Designing a nanobody against a DUF961 domain-containing protein

The target is a DUF961 domain-containing protein: MANRIQEIALTEKNLGSKIKAIYKTERDIYVNGAPVRGRVFTASSEKQRDFEIFVPHLRNSQMLNGREEVKLIDPVARINVKRNNIGNSRSIDMVVYAKRLEVVGGNK

The starting nanobody, numbered sequentially like the target: QVQLVESGGGLVQAGGSLRLSCAASGFEADYEGMAWYRQAPGKEREWVAAIYSDDGGTKYADSVKGRFTISRDNAKNTVYLQMNSLKPEDTAVYYCYVLDFTQYWGQGTQVTVSA

This is the structural model for those sequences.
Amino acid sequence: MANRIQEIALTEKNLGSKIKAIYKTERDIYVNGAPVRGRVFTASSEKQRDFEIFVPHLRNSQMLNGREEVKLIDPVARINVKRNNIGNSRSIDMVVYAKRLEVVGGNK
Amino acid sequence: QVQLVESGGGLVQAGGSLRLSCAASGFEADYEGMAWYRQAPGKEREWVAAIYSDDGGTKYADSVKGRFTISRDNAKNTVYLQMNSLKPEDTAVYYCYVLDFTQYWGQGTQVTVSA
């Protein structure tokens, strides 16, 4: 995928102020070509339905107990612009990456 | 301030062995792992091996699997790369790296493998 990739800082205006997430899986994500284990969550908010959050480094997130409200630290969108053969149009994919994911309210 | 000091490089004949060391300091104790990269003349820096802090698991690039071993001494905060069965294609400057999205690179250590 040899596309221009831009990172755009995300705020509550973009993602909403109440984000609910559920743990999906662990997978490798890449840092300068090196695989880093991270966690993937499916998420929703009052402003954005059905998006995924990738959090690199296992210590920066936890497996959630069901669906929980979370806070994202330093979330960014990465935008990939792809060409296709139909109509000379480009498709745009957006992926949310967060430095850290924390449960709102935390422990007792 | 992050400091990464690589050592152990040198000139070795093909088929030989070297052990690289990386002393790391100045970063938070809960980093996710360490990695080795290398850069040959005229090429982009490429990943070689990684070792992860949570379980000590390791991963290797296909080009070095079975020949290189990454290891870590937690007490010394030091990472090693044992390189066996070296080939001329392994000639490069070798860098260690803390896996945390930083852009910090040290000076590296030169490995030269003669035919």
């Amino acid at each position: 995928m040899a596309n221009r990739i831009q990172e755009i800082a995300l705020t509550e205006k973009n993602l909403g102020s109440k984000i609910k997430a559920i743990y999906k899986t662990e997978r490798d994500i890449y840092v300068n070509g090196a695989p880093v284990r991270g966690r993937v969550f499916t998420a929703s908010s009052e402003k954005q339905r059905d998006f995924e959050i990738f959090v690199p480094h296992l210590r920066n997130s936890q497996m959630l107990n069901g669906r929980e409200e979370v806070k994202l630290i330093d979330p960014v969108a990465r935008i990939n612009v792809k060409r296709n053969n139909i109509g000379n149009s480009r498709s745009i994919d957006m992926v949310v990456y967060a430095k850290r994911l924390e449960v709102v309210g935390g422990n007792k | 301030q992050v400091q990464l000091v690589e050592s152990g490089g040198g000139l070795v004949q093909a088929g030989g062995s070297l052990r690289l060391s990386c002393a790391a300091s100045g970063f938070e104790a809960d980093y996710e792992g360490m990695a080795w990269y290398r850069q040959a003349p005229g090429k982009e820096r490429e990943w070689v091996a990684a070792i992860y802090s949570d379980d000590g698991g390791t991963k290797y690039a296909d080009s070095v699997k079975g020949r290189f071993t990454i290891s870590r001494d937690n007490a010394k905060n030091t990472v090693y790369l044992q390189m066996n069965s070296l080939k001329p294609e392994d000639t490069a400057v070798y860098y260690c790296y803390v896996l945390d999205f930083t852009q910090y690179w040290g000076q590296g250590t030169q490995v030269t493998v003669s035919a």

All structures and binding effects described here are computed predictions, not measurements.

Q: The binder takes D to G at position 30, Y to F at 31, L to R at 99 and D to N at 100. Is this a predicted improvement?

A: No, it's a step backward. Originally, D30 makes a backbone hydrogen bond with target R59, while L99 packs against target V36 and bonds to H57. The variant cannot be placed reliably, and no single swap can be blamed. The starting sequence remains our baseline.

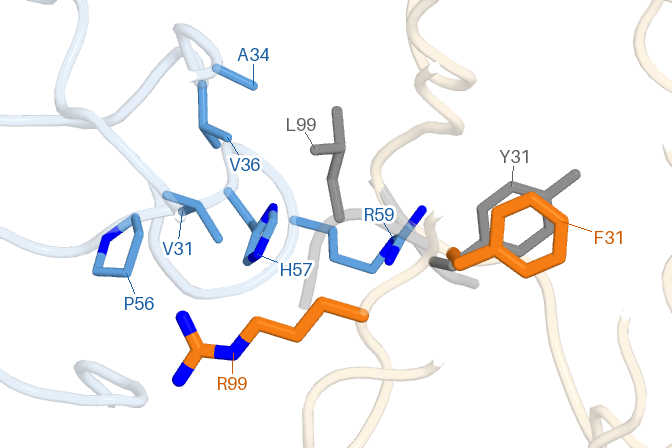
L to R at 99 and Y to F at 31, overlaid on the earlier pose near target V36, H57 and R59, with old side chains gray, new ones orange and target residues blue. These views use one predicted model apiece and draw its polar contacts as dashes; the text counts only contacts that most of the models share.

Q: Is the predicted effect of K to R at position 59 positive, negative or null?

A: Null. In this CDR2 position, both long, positive side chains form a salt bridge with target D28 and rest against P35. Binder D55 loses its bridge to target R37, apparently at little cost. We keep K.

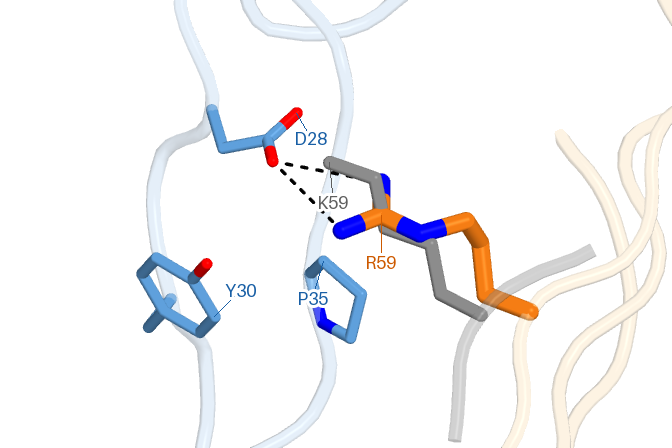
K to R at 59, beside target D28, Y30 and P35.

Q: Are G to F at position 33, K to R at 59, F to V at 101 and Q to E at 103 together predicted to strengthen or weaken binding?

A: To strengthen it. In CDR1, F33 covers target A34, P35 and V36, where glycine made no lasting contact. In CDR3, V101 trades phenylalanine's contact with target P56 for D74, V76, Y97 and A98, plus a backbone bond to R78. E103 bonds to target N32, though near the like-charged E7, and binder R59 keeps lysine's partners. Broader nonpolar packing plausibly helps, but the credit belongs to the group. All four enter the baseline.

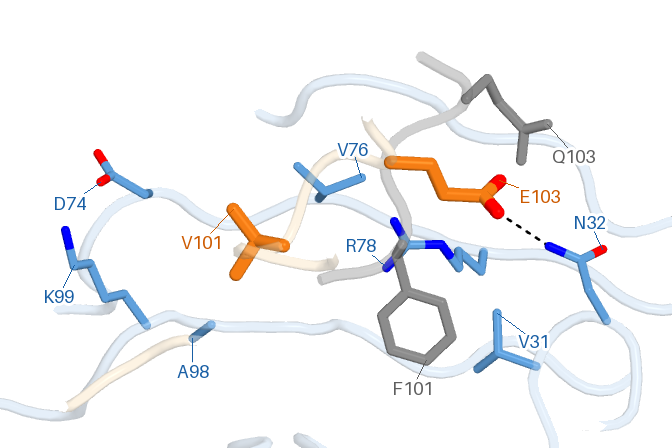
F to V at 101 and Q to E at 103, with the old binder overlaid on the new pose, near target N32, V76, R78 and A98.

Q: How would you categorise the modelled effect of Y to F at position 97 with T to R at 102: affinity-enhancing, reducing or neutral?

A: Affinity-enhancing. Either ring at 97 only grazes target V31 and N32. T102 hydrogen-bonded to target E7, whereas R102 lies against both E7 and V76, placing positive charge near an acid. Binder E103 also gains a salt bridge with target R78. Better charge matching may contribute, though neither swap is tested alone. Both are carried forward.

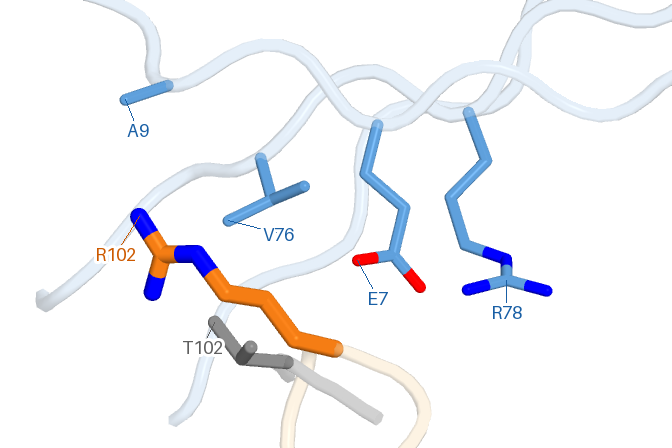
T to R at 102, near target E7, V76 and R78.

Q: Does E to D at position 28 improve on the baseline's predicted binding?

A: No, it's on par. Neither acid holds a contact with the target, so shortening this CDR1 side chain probably changes little. E stays.

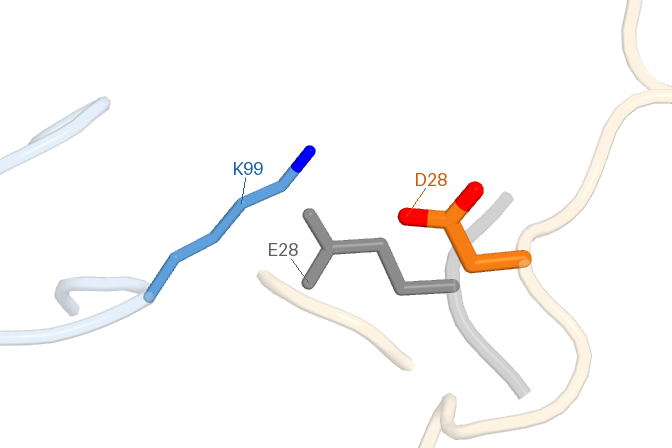
E to D at 28, with target K99.

Q: What is the computed effect of F to Y at position 33?

A: Strongly negative. Tyrosine still touches target A34 and V36 but loses P35, while binder Y52, D54 and D55 all lose contact with target R37. The added hydroxyl may sit poorly on this nonpolar patch and disturb CDR2. We retain F.

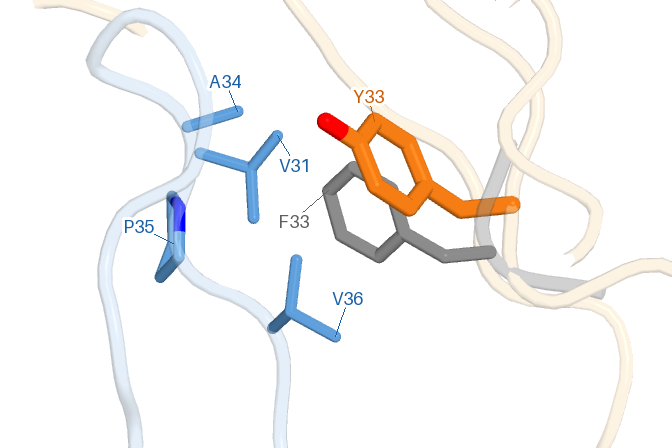
F to Y at 33, against target A34, P35 and V36.

Q: Should we expect F to T at position 33 with D to R at 55 to strengthen or weaken binding?

A: Neither; predicted binding stays about the same. Threonine merely brushes target V36 and P56. R55 gives up the bridge to target R37 and approaches the like-charged R39, but packs against L58, while binder Y31 gains contact with target R59. These gains may offset the losses, so F33 is not indispensable in every setting. The baseline stands.

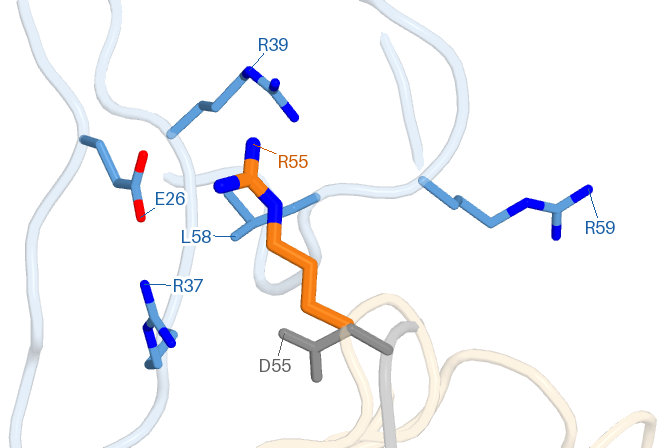
D to R at 55, near target R37, R39 and L58.

Q: Where do predictions place E to W at position 28 with V to H at 101: enhancing, reducing or neutral?

A: Sharply affinity-reducing. W28, like the glutamate, finds no stable partner. H101 bonds to the backbone of target D74 and keeps V76 and A98, but loses valine's contacts with Y97 and K99. Binder contacts with target P35 and R37 also thin out. Neither swap is kept.

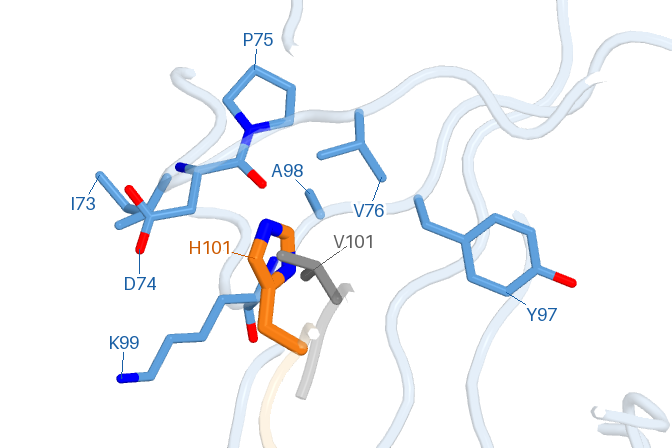
V to H at 101, among target D74, V76, Y97 and A98.

Q: Is V to H at position 101 alone a predicted improvement?

A: No, it's a step backward. Histidine bonds to both the backbone and side chain of target D74, yet loses V76 and Y97. Those polar bonds apparently cannot replace valine's packing, so V stays. The milder loss suggests that W28 added to the previous design's cost, though its contacts do not show how.

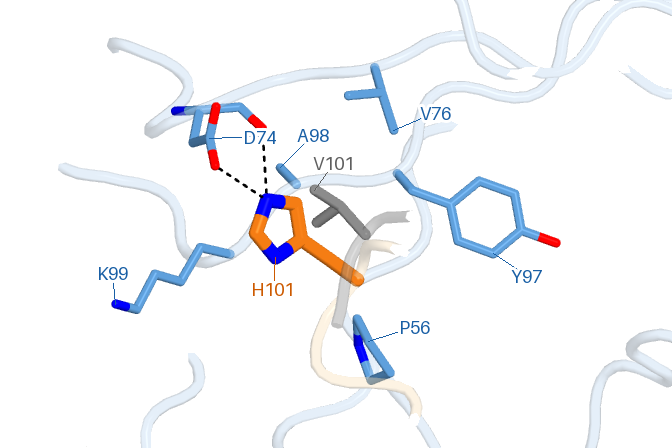
V to H at 101, near target P56, D74, V76 and Y97.

Q: What net effect is predicted for E to Q at position 28, F to M at 33, L to I at 99 and V to F at 101?

A: Very negative. Q28 remains out of contact, M33 loses target P35, and I99 loses leucine's hold on V36. F101 leaves valine's site for target R59, and the whole binder shifts. Several nonpolar contacts fail together, so we cannot single out a cause. The design is dropped.

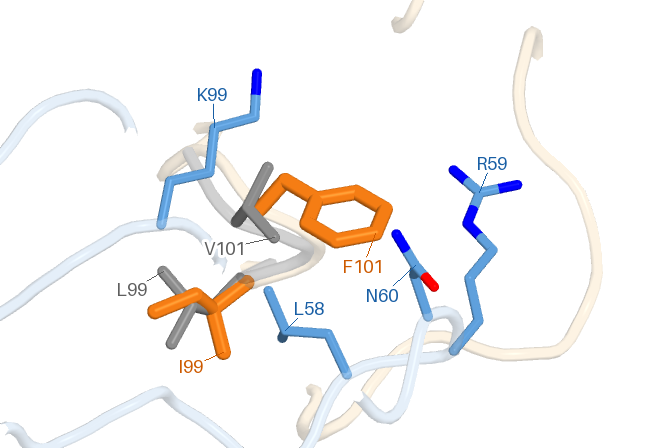
V to F at 101 and L to I at 99, with the old binder overlaid on the new pose, near target L58, R59 and K99.

Q: Is V to N at position 101 predicted to tighten or loosen binding?

A: To loosen it. Asparagine bonds to target D74 and keeps Y97, A98 and K99, but loses V76. As with histidine, polar bonds come with poorer predicted binding, suggesting that this site prefers a compact hydrophobic group. Valine remains.

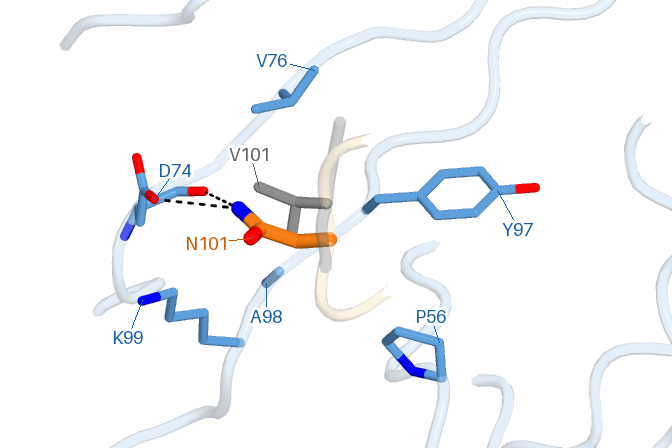
V to N at 101, near target D74, V76, Y97 and A98.

Q: Categorise A to F at position 29 by its expected effect on affinity.

A: Affinity-enhancing. Neither residue steadily touches the target, so direct contacts do not explain it. The neighbouring D30 and Y31 gain contacts with target R59, while Y52 loses packing on target P35 and D54 loses a bond to target R59. Perhaps the larger ring supports CDR1 from within. This becomes the baseline.

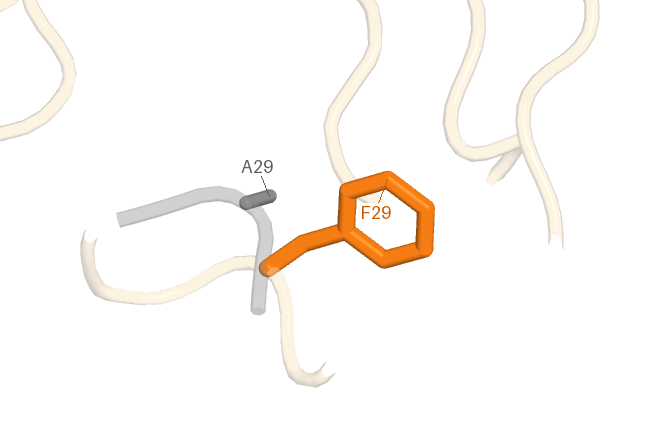
A to F at 29, with no target residue close enough to draw.

Q: Is R to G at position 102 computed to be an improvement?

A: No, it's a long step backward. Arginine forms a salt bridge with target E7 and packs against V76, whereas glycine hardly reaches E7. Binder V101 also loses target Y97 and A98. Arginine probably helps anchor CDR3, and glycine's flexibility may add to the damage. We keep R.

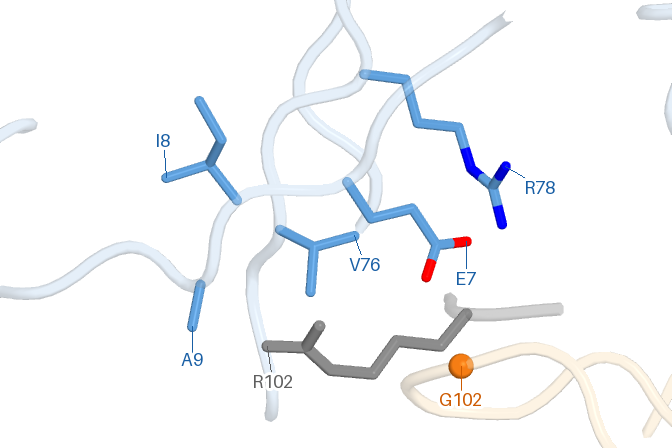
R to G at 102, near target E7, V76 and R78.

Q: Is the modelled effect of R to V at binder position 59 positive, negative or null?

A: Null. Valine gives up the salt bridge to target D28 but still packs against P35. With K, R and V performing alike, that bridge seems dispensable. R stays in the baseline.

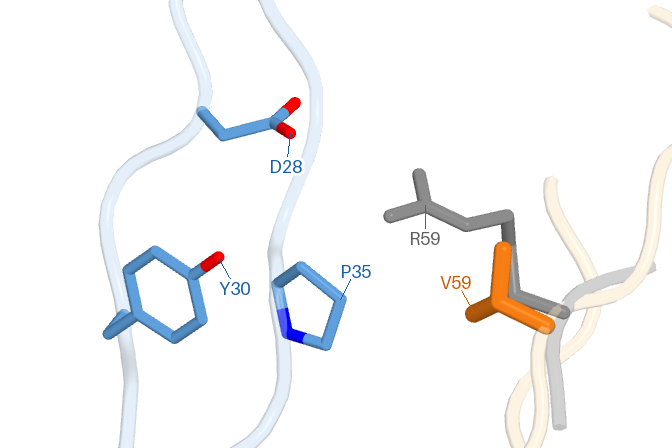
R to V at 59, beside target D28, Y30 and P35.

Q: Which way is binding predicted to move with D to Q at position 30 and R to T at 59?

A: It is predicted to weaken greatly. T59 keeps target P35 and loses D28, as valine did. Q30 loses the backbone bond to target R59, and binder Y31, S53 and D54 lose contacts along target H57, L58 and R59. Since valine was tolerated, position 30 is the likelier cause, but the swaps are not separated. Both are discarded.

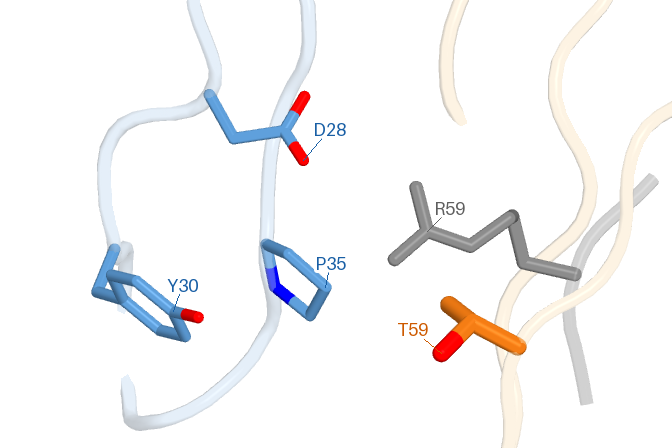
R to T at 59, beside target D28, Y30 and P35.

Q: Into which category of predicted affinity does F to R at position 33 fall?

A: Affinity-reducing, by a wide margin. No dependable pose emerges, so the new contacts are unknown. A long, charged side chain is plausibly a poor substitute for a ring lying on target A34, P35 and V36. F is retained.

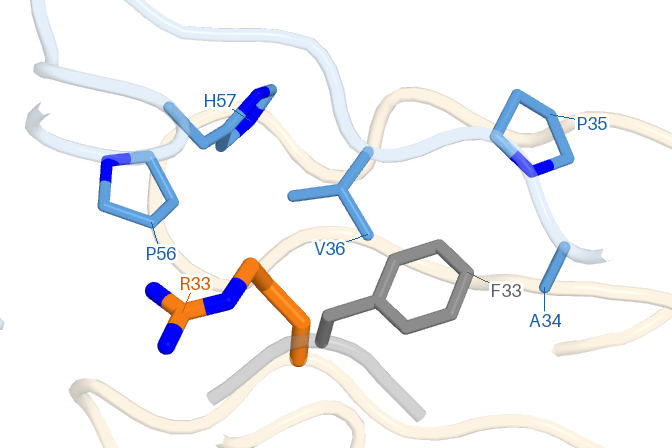
F to R at 33, near target A34, P35 and V36.

Q: Does D to E at position 30 improve predicted binding?

A: No, it's a major setback. The charge is unchanged, yet the backbone bond to target R59 fades to a glancing contact. Binder Y31 loses target H57, and S53 loses its bond to target R59, echoing the glutamine design. Aspartate's shorter side chain may help shape the loop, so it stays.

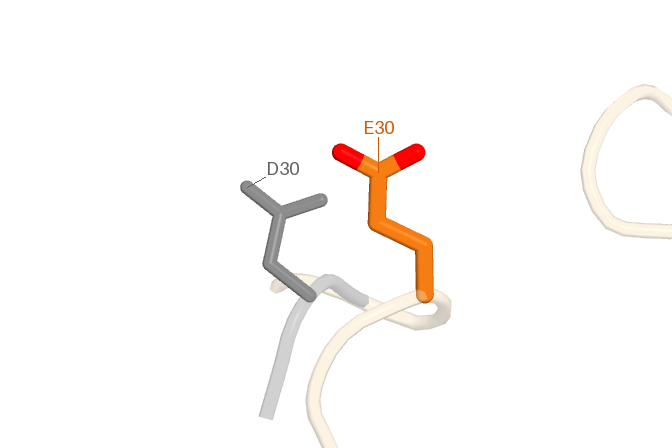
D to E at 30, with the old binder overlaid on the new pose and no target residue close enough to draw.

The best design overall carries F29, F33, R59, F97, V101, R102 and E103. It is predicted to bind far better than the start, with moderate confidence in the modelled interface: QVQLVESGGGLVQAGGSLRLSCAASGFEFDYEFMAWYRQAPGKEREWVAAIYSDDGGTRYADSVKGRFTISRDNAKNTVYLQMNSLKPEDTAVYYCFVLDVREYWGQGTQVTVSA

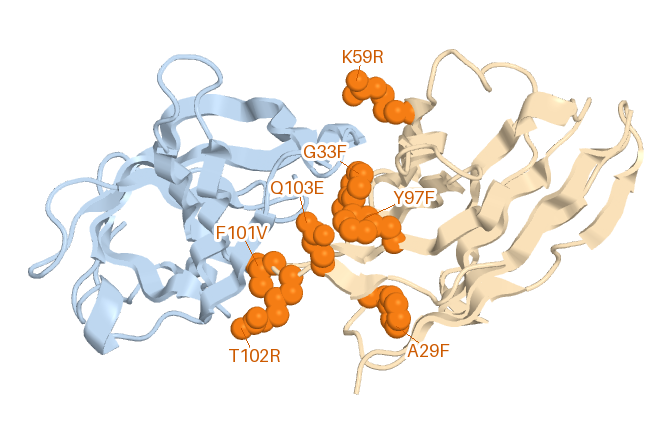
The final complex, with the target pale blue, the binder pale orange and side chains that differ from the start as orange spheres.

So what does this target want? The predictions favor nonpolar cover for its A34, P35 and V36, supplied by binder F33, L99 and framework W47. They favor a compact hydrophobic residue at binder 101 against target V76, Y97 and A98, and arginine at 102 beside target E7. In CDR1 they favor D30, whose backbone bonds to target R59, and F29, which seems to act indirectly.

Binder E103 pairs with target R78, and D54 and D55 with target R37, though these bridges are not tested alone. Binder 59 accepts K, R or V against target P35, and 28 accepts either acid. The predictions argue against Y or R at 33, H or N at 101, G at 102, and even the conservative E at 30.